# Side-chain substitutions in a minibinder against an aldehyde dehydrogenase domain-containing protein

The starting design is a 63-residue, four-helix minibinder that lies against a largely helical surface of an aldehyde dehydrogenase domain-containing protein from Pseudomonadota.

Target sequence: MSVREIPMYIDGQPVQSQSQEWRDVVNPATQEVVARVPFCSADEVERAIHSAKEAFKEWRKVPLGKRMRIMLKLQALIRDNTAELAALITEEHGKTLPDAEGEVGRGLEVVEHACSITLAAVG

Starting binder sequence: SEIEERVDEAIDTLPEDLHRALLRRIRRNFGGVPGIVLRLFEAESKTAREAFRRWIRFILFGR

Predicted starting complex, target first:
């Protein structure tokens, strides 16, 4: 499998790194390198890590309604792409297409259930 | 908490290959904070299940 290069994104815009170094993206299940990302300068990496830590703090304050809209987008993504998701599963695991489509359906139901559990806790 | 544990248990019922497929779609379709956090969890986690569970918990609970 060829390793593709993933561009760095800043503020939602693709940016080519000034660095000559790259960081491997590894599939944790297979430990295969599936992509490479640009390794920015040490200062850029530290700023990105710090920005992620600050985002954690701010996300905890985001209202439940906005967090649920992210989950609604995921549900729509699963629903609208069931055939493609099933095909990926079939390729990687050797399941039959009907079995894979069933698993995608269960995945959607699990996501819906997780949202219901969370909403009931606030009600 | 008990609610967080119920969410974790539901997510953990799904097979590893589905978790991998979902992560690929999330990576391609979500930017901003959700996208940044996904990449961090993928780097820190040993399995797609762990990364996906952490991402869902972060979105739902902020932690």

The binder's first helix and following loop rest along the target from Arg106 to Ala121. Its second helix spans target residues from Lys73 to Val104, mixing nonpolar packing with salt bridges. The third covers target Phe56 and Trp59, and the fourth reaches from these aromatics across Ile70 and Met71 to Thr118.

All structures and binding effects described here are computed, not measured. Each candidate carries one binder substitution and is compared with the parent, the best design up to that point.

## Leu14Arg

With Leu14Arg in place, predicted binding falls sharply. Leu14, in the loop after the first helix, lies against target Arg106, Gly107 and Val110. The candidate cannot be placed reliably on the target, but a likely difficulty is that arginine brings a positive charge onto a nonpolar patch beside another arginine.

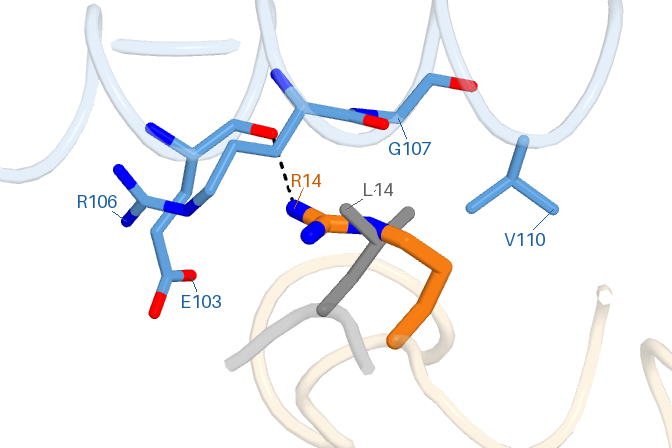
Leu14Arg, with the old side chain in gray, the new one in orange, and target Glu103, Arg106, Gly107 and Val110 in blue. These views use one predicted model apiece and draw its polar contacts as dashes; only those that persist from model to model count as bonds in the text.

## Thr13Ile

For Thr13Ile, predicted binding to the target is lower. Thr13, in the first helix, only grazes target Arg106 and Val110. Isoleucine removes its hydroxyl and adds bulk, but with no dependable model of the new complex, the contacts leave the loss unexplained.

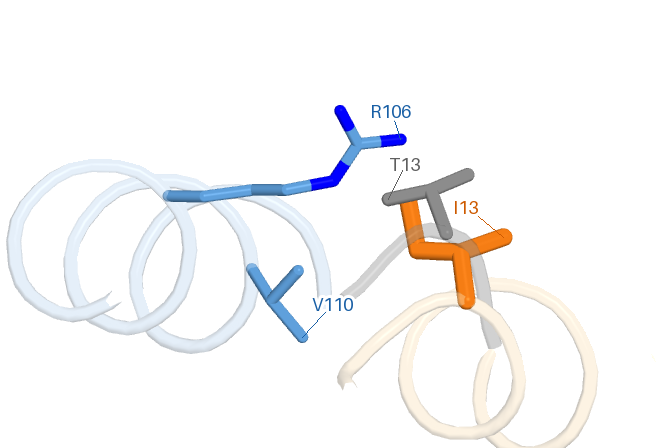
Thr13Ile beside target Arg106 and Val110.

## Leu60Met

Leu60Met amounts to a predicted setback. In the fourth helix, Leu60 nestles among target Met68, Met71, Ala114 and Thr118 and makes a backbone hydrogen bond to Arg67. The methionine's placement is uncertain. Since both side chains are nonpolar, the site may prefer a compact, branched shape to a longer, more flexible one.

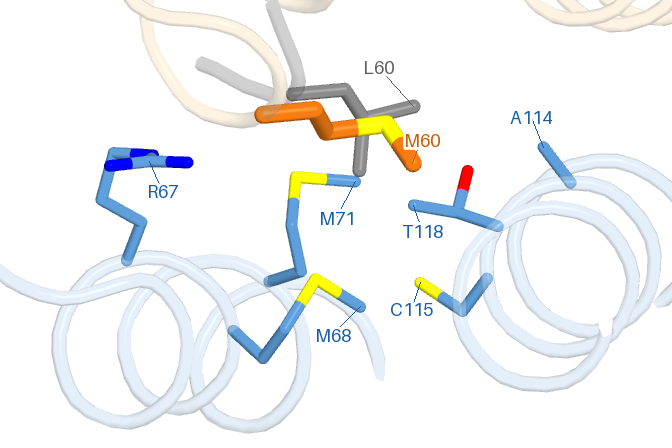
Leu60Met among target Arg67, Met68, Met71, Ala114, Cys115 and Thr118.

## Leu18Tyr

With Leu18Tyr, computed binding comes out weaker than for the parent. Leu18 projects from the second helix onto target Ile89 and Val104. No trustworthy arrangement emerges for tyrosine, whose rigid ring and hydroxyl may be hard to fit between these aliphatic residues.

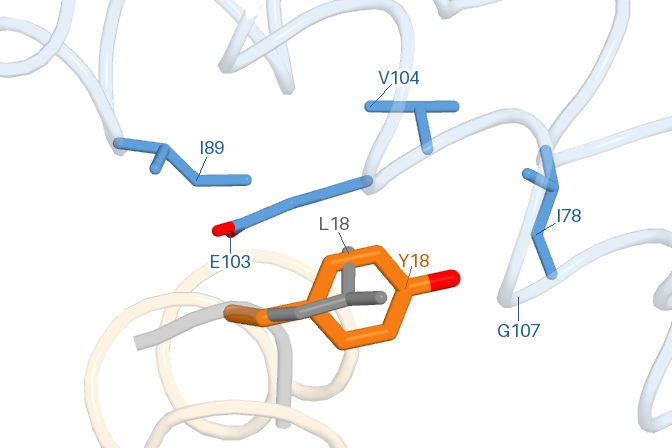
Leu18Tyr with target Ile78, Ile89, Glu103, Val104 and Gly107.

## Val37Ala

Next to the parent, the Val37Ala variant is predicted to bind the target better. Valine and alanine both touch target Phe56 from the third helix, but with alanine, binder Val33 and Ile36 also reach that ring. The smaller side chain plausibly lets the helix settle closer. Elsewhere, binder Arg20 gains a hydrogen bond to target His93, and binder Ile59 loses a backbone hydrogen bond to target Trp59. Val37Ala is carried forward in the new parent.

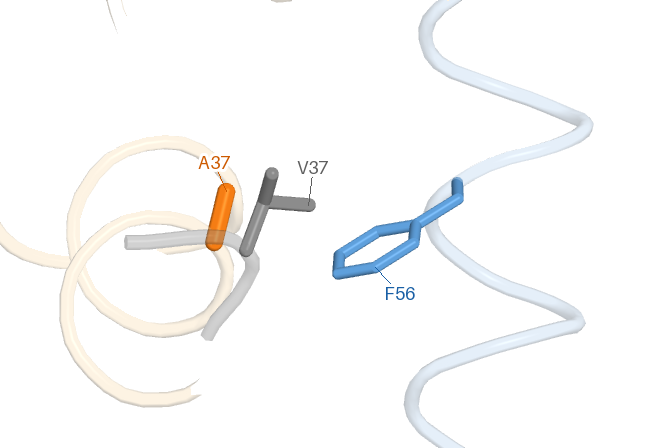
Val37Ala next to target Phe56.

## Phe30Lys

With Phe30Lys in place, modelled binding drops steeply. Phe30, in the loop between the second and third helices, covers target Ile70, Lys73 and Leu74. Lysine only brushes the first two, and binder Leu60 also loses contact with target Met68. The penalty probably comes from placing a positive charge on a mostly nonpolar surface next to the target's own lysine.

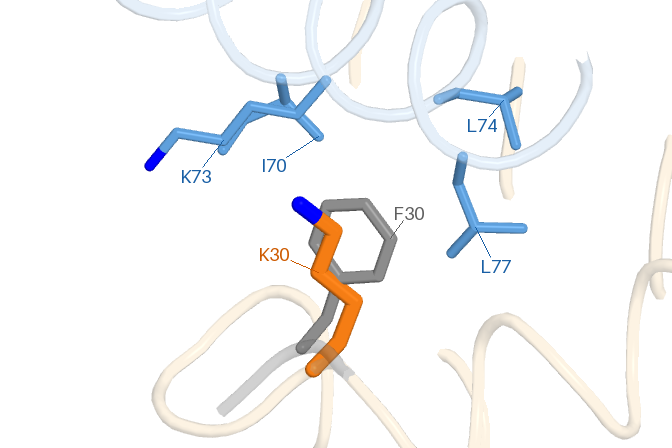
Phe30Lys with target Ile70, Lys73, Leu74 and Leu77.

## Ile36Asp

For Ile36Asp, predicted binding to the target is steady. In the parent, Ile36 of the third helix contacts target Gly12 and Phe56. Aspartate keeps only the Phe56 contact, while binder Leu40 picks up target Ile49 and Lys53, which may compensate. The parent retains isoleucine.

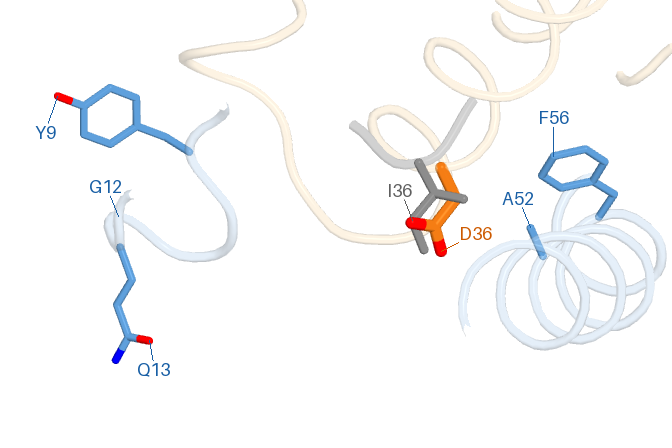
Ile36Asp with target Tyr9, Gly12, Gln13, Ala52 and Phe56.

## Asp17Ser

Asp17Ser amounts to a neutral change in predicted binding. Asp17, early in the second helix, leans on target His93 and forms a salt bridge with Lys95. Serine gives up the bridge but touches target Ile89 as well as His93. The ion pair seems to add little net benefit, as is common where water competes for the charges. The substitution is not kept.

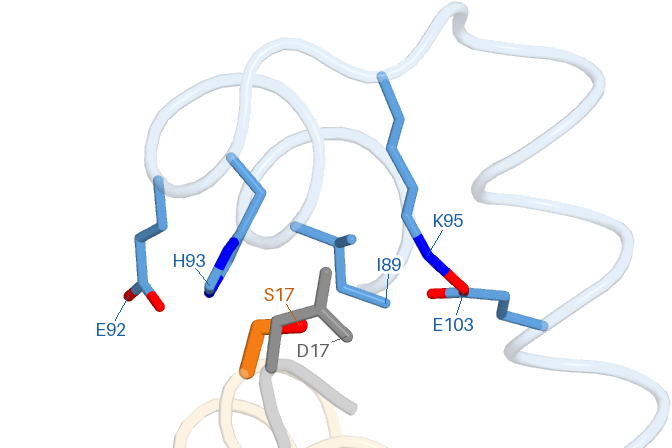
Asp17Ser near target Ile89, Glu92, His93, Lys95 and Glu103.

## Ile56Tyr

With Ile56Tyr, computed binding comes out far weaker than for the parent. Binder Ile56 sits in the fourth helix against target Met71, and the tyrosine candidate has no well-defined bound position. The larger, more polar side chain may crowd either the interface or the binder's own core.

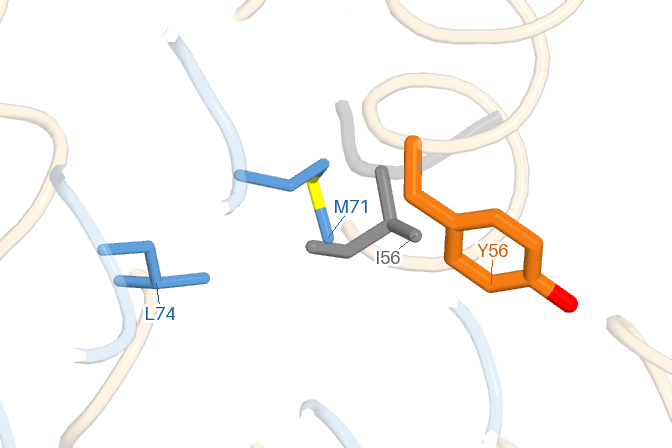
Ile56Tyr beside target Met71 and Leu74.

## Leu14Asp

Next to the parent, the Leu14Asp variant is expected to bind the target much worse. Where leucine covers target Arg106, Gly107 and Val110, aspartate scarcely reaches Gly107. The first helix also changes its contacts: binder Ala10 gains target Val110, but binder Ile3 and Val7 lose target Ala121 and Ile117, respectively. Binder Asp17 leaves its salt bridge with target Lys95 and approaches the like-charged Glu92. Both charges fare badly at position 14, suggesting that it needs a nonpolar side chain.

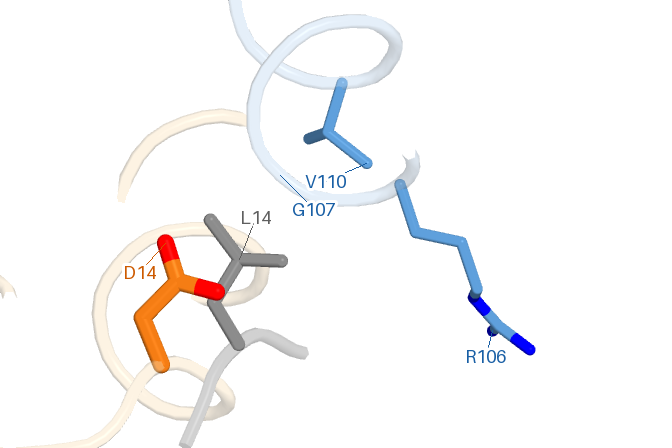
Leu14Asp with target Arg106, Gly107 and Val110.

## Leu14Val

With Leu14Val in place, predicted binding falls. Valine keeps leucine's contact with target Val110 but not those with Arg106 and Gly107, and binder Ala21 parts from target Leu88. The loss is milder than with a charged residue, yet nonpolar character alone appears insufficient. Leucine's extra length probably fills the hollow over the target glycine.

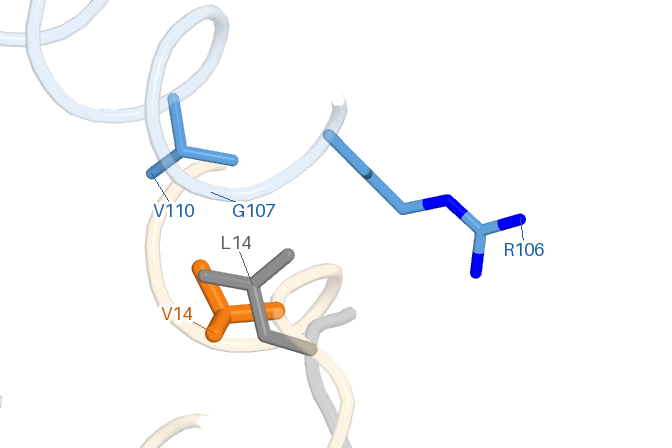
Leu14Val with target Arg106, Gly107 and Val110.

## Arg25Leu

For Arg25Leu, predicted binding to the target is much higher. Arg25, in the second helix, hydrogen-bonds to target Asn81, rests on Asn81 and Leu85, and pairs with Glu84. Leucine surrenders the polar interactions but extends the packing to target Leu77 and Ile78. Binder Arg28 takes over the salt bridge to target Glu84, while binder Arg24 gains target Leu88 and binder Ile59 packs against target Arg67. Binder Ala21, Pro34 and Phe52 give up some packing.

The likely explanation is that leucine suits this largely aliphatic patch, while a neighboring arginine can satisfy the charge at its edge. Arg25Leu joins Val37Ala in the parent.

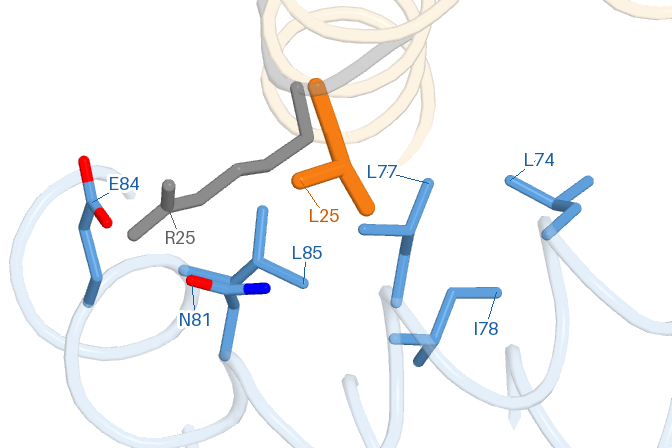
Arg25Leu among target Leu74, Leu77, Ile78, Asn81, Glu84 and Leu85.

## Arg39Ser

Arg39Ser registers as a neutral change in modelled binding. Neither residue makes lasting contact with the target from this third-helix position, which probably explains why size and charge matter so little. The parent keeps arginine.

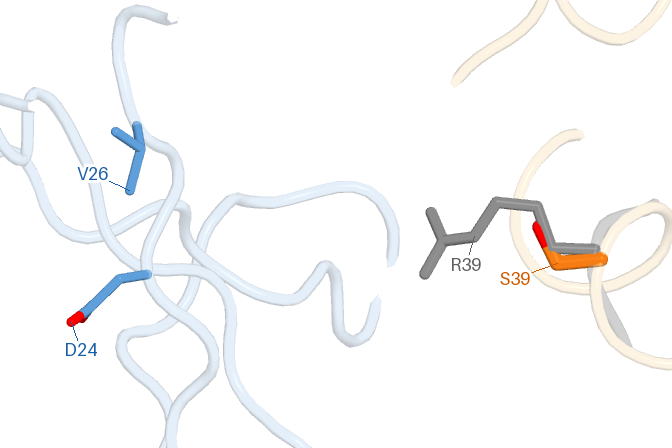
Arg39Ser with target Asp24 and Val26.

## Leu25Val

With Leu25Val, computed binding comes out weaker than for the parent. Valine still meets target Leu77 and Leu85 but falls short of Ile78 and Asn81, and binder Ile26 loses target Leu74. New contacts from binder Pro34 to target Ile70 and from binder Phe41 to target Phe56 apparently do not make up the difference. Shorter reach and valine's lower helix propensity may both contribute.

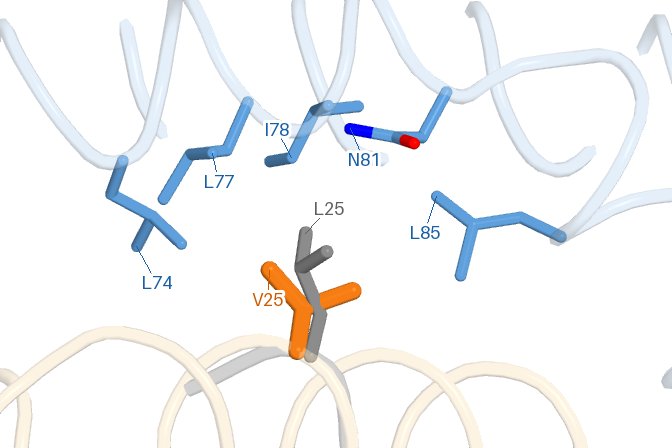
Leu25Val among target Leu74, Leu77, Ile78, Asn81 and Leu85.

## Ala43Asp

Next to the parent, the Ala43Asp variant is predicted to bind about equally well. Ala43, late in the third helix, has no consistent target contact, and aspartate only skims target Ile10 and Gln13. Binder Pro34 gains target Ile70. Position 43 seems peripheral enough to accept a charge, and the parent is unchanged.

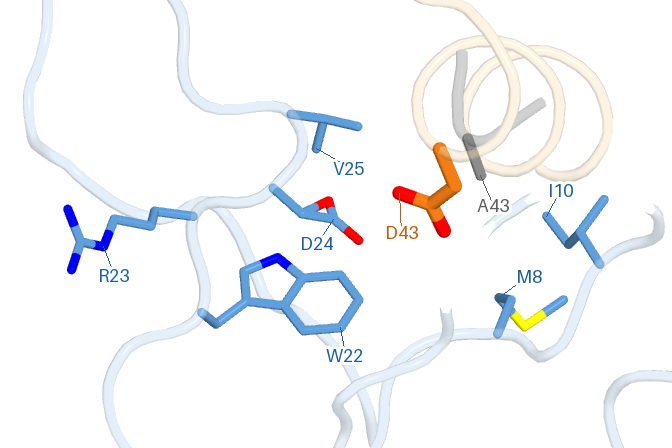
Ala43Asp with target Met8, Ile10, Trp22, Arg23, Asp24 and Val25.

## Arg6Val

With Arg6Val in place, predicted binding stays level. Both side chains lie on target Ile117 from the first helix, suggesting that arginine makes this contact through its hydrocarbon stem. Binder Thr13 adds a backbone hydrogen bond to target Arg106, binder Pro34 meets target Ile70, and binder Asp17 is no longer close to the like-charged target Glu103. These shifts bring no clear advantage, so Arg6 stays.

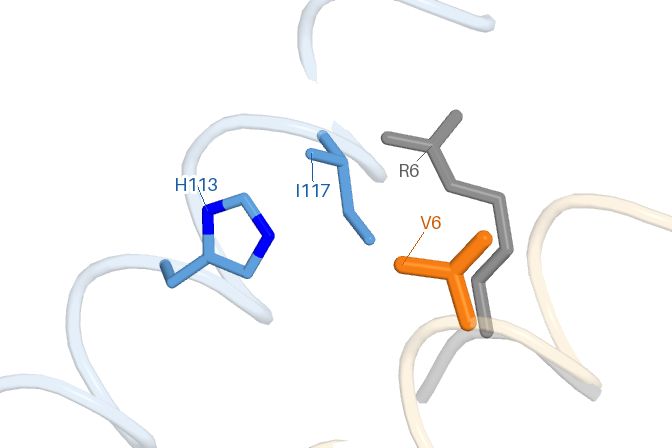
Arg6Val beside target His113 and Ile117.

## Ile59Tyr

For Ile59Tyr, modelled binding to the target is lower. Binder Ile59, in the fourth helix, fits among target Trp59, Arg67, Ile70 and Met71. Tyrosine preserves most of this, including the backbone hydrogen bond to Arg67, but no longer packs against that arginine. Although binder Trp55 gains target Met71, target Trp59 loses both its contact with binder Pro34 and its backbone hydrogen bond with binder Phe58. The bulkier ring probably disturbs the fit around the target tryptophan.

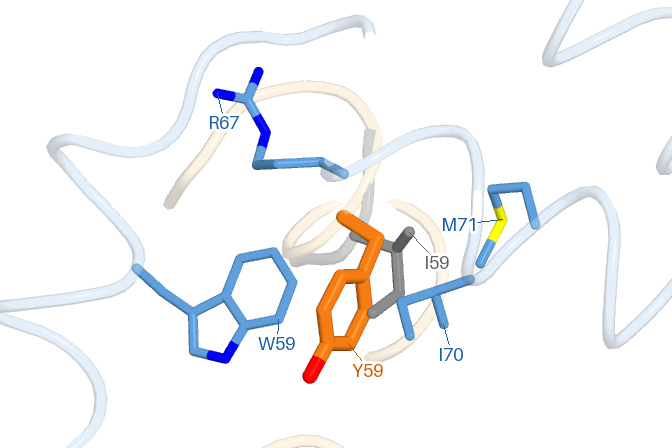
Ile59Tyr among target Trp59, Arg67, Ile70 and Met71.

## Gly62Glu

Gly62Glu is, on balance, a neutral change in predicted binding. Gly62, in the binder's tail, lightly touches target Trp59, Arg60 and Arg67. Glutamate packs against Trp59 and Arg60, forms a salt bridge with Arg60 and makes a backbone hydrogen bond to Arg67. Binder Arg63 adds a backbone hydrogen bond to target Arg60, but binder Leu60 loses its own to target Arg67. That loss, or the cost of ordering a flexible tail, may cancel the gains. Glycine is retained.

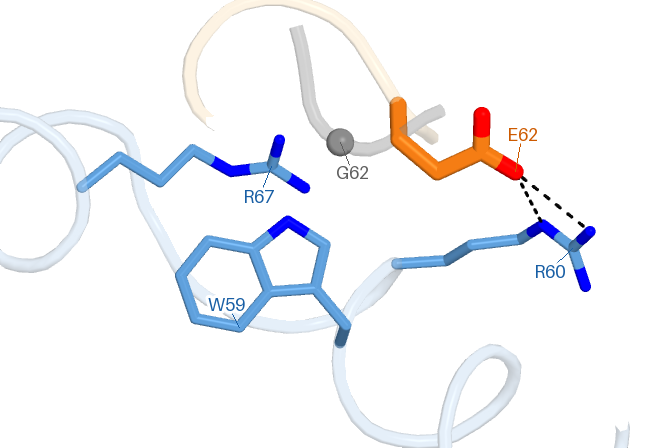
Gly62Glu with target Trp59, Arg60 and Arg67.

## Phe30Val

With Phe30Val, computed binding comes out about equal to that of the parent. Phe30 here covers target Ile70, Lys73, Leu74 and Leu77, whereas valine makes only glancing contact with Ile70 and Leu77. Binder Pro34 gains target Ile70, perhaps compensating in part. Set beside Phe30Lys, this suggests that avoiding a positive charge matters more than keeping the ring. The parent is unchanged.

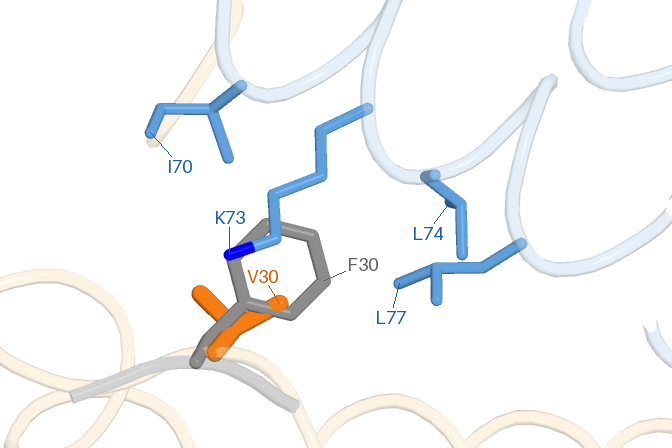
Phe30Val with target Ile70, Lys73, Leu74 and Leu77.

## The resulting design

The best design of the series combines Arg25Leu and Val37Ala. Its predicted binding is far better than that of the starting design, and its interface is modelled with confidence.

Final binder sequence: SEIEERVDEAIDTLPEDLHRALLRLIRRNFGGVPGIALRLFEAESKTAREAFRRWIRFILFGR

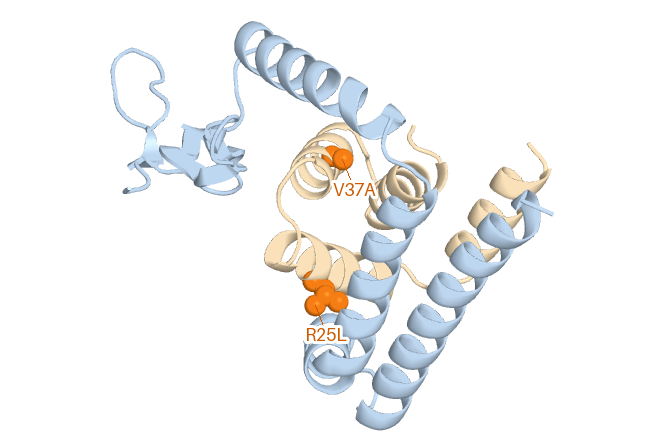
The whole final complex, with the target in pale blue, the binder in pale orange, and the side chains from Arg25Leu and Val37Ala as orange spheres.

## What this target wants from a binder

The predictions favor an interface carried by nonpolar side chains of closely matched size. Leucine is preferred at binder position 25, against target Leu77, Ile78 and Leu85, and at position 14, over target Arg106, Gly107 and Val110; valine appears too short at both. At position 37, alanine is favored over valine, probably because it lets the third helix gather around target Phe56. Binder Leu18, Ile56, Ile59 and Leu60 do best with their branched aliphatic side chains, while position 30 accepts phenylalanine or valine.

The predictions argue against either charge at position 14, lysine at 30, tyrosine at 18, 56 or 59, methionine at 60 and isoleucine at 13. Positions 6, 17, 36, 39, 43 and 62 tolerate the changes of charge examined. Removing a salt bridge at 17 or adding one at 62 leaves expected binding about level, so the predictions favor fitting the target's nonpolar patches first and keeping charged residues at their margins.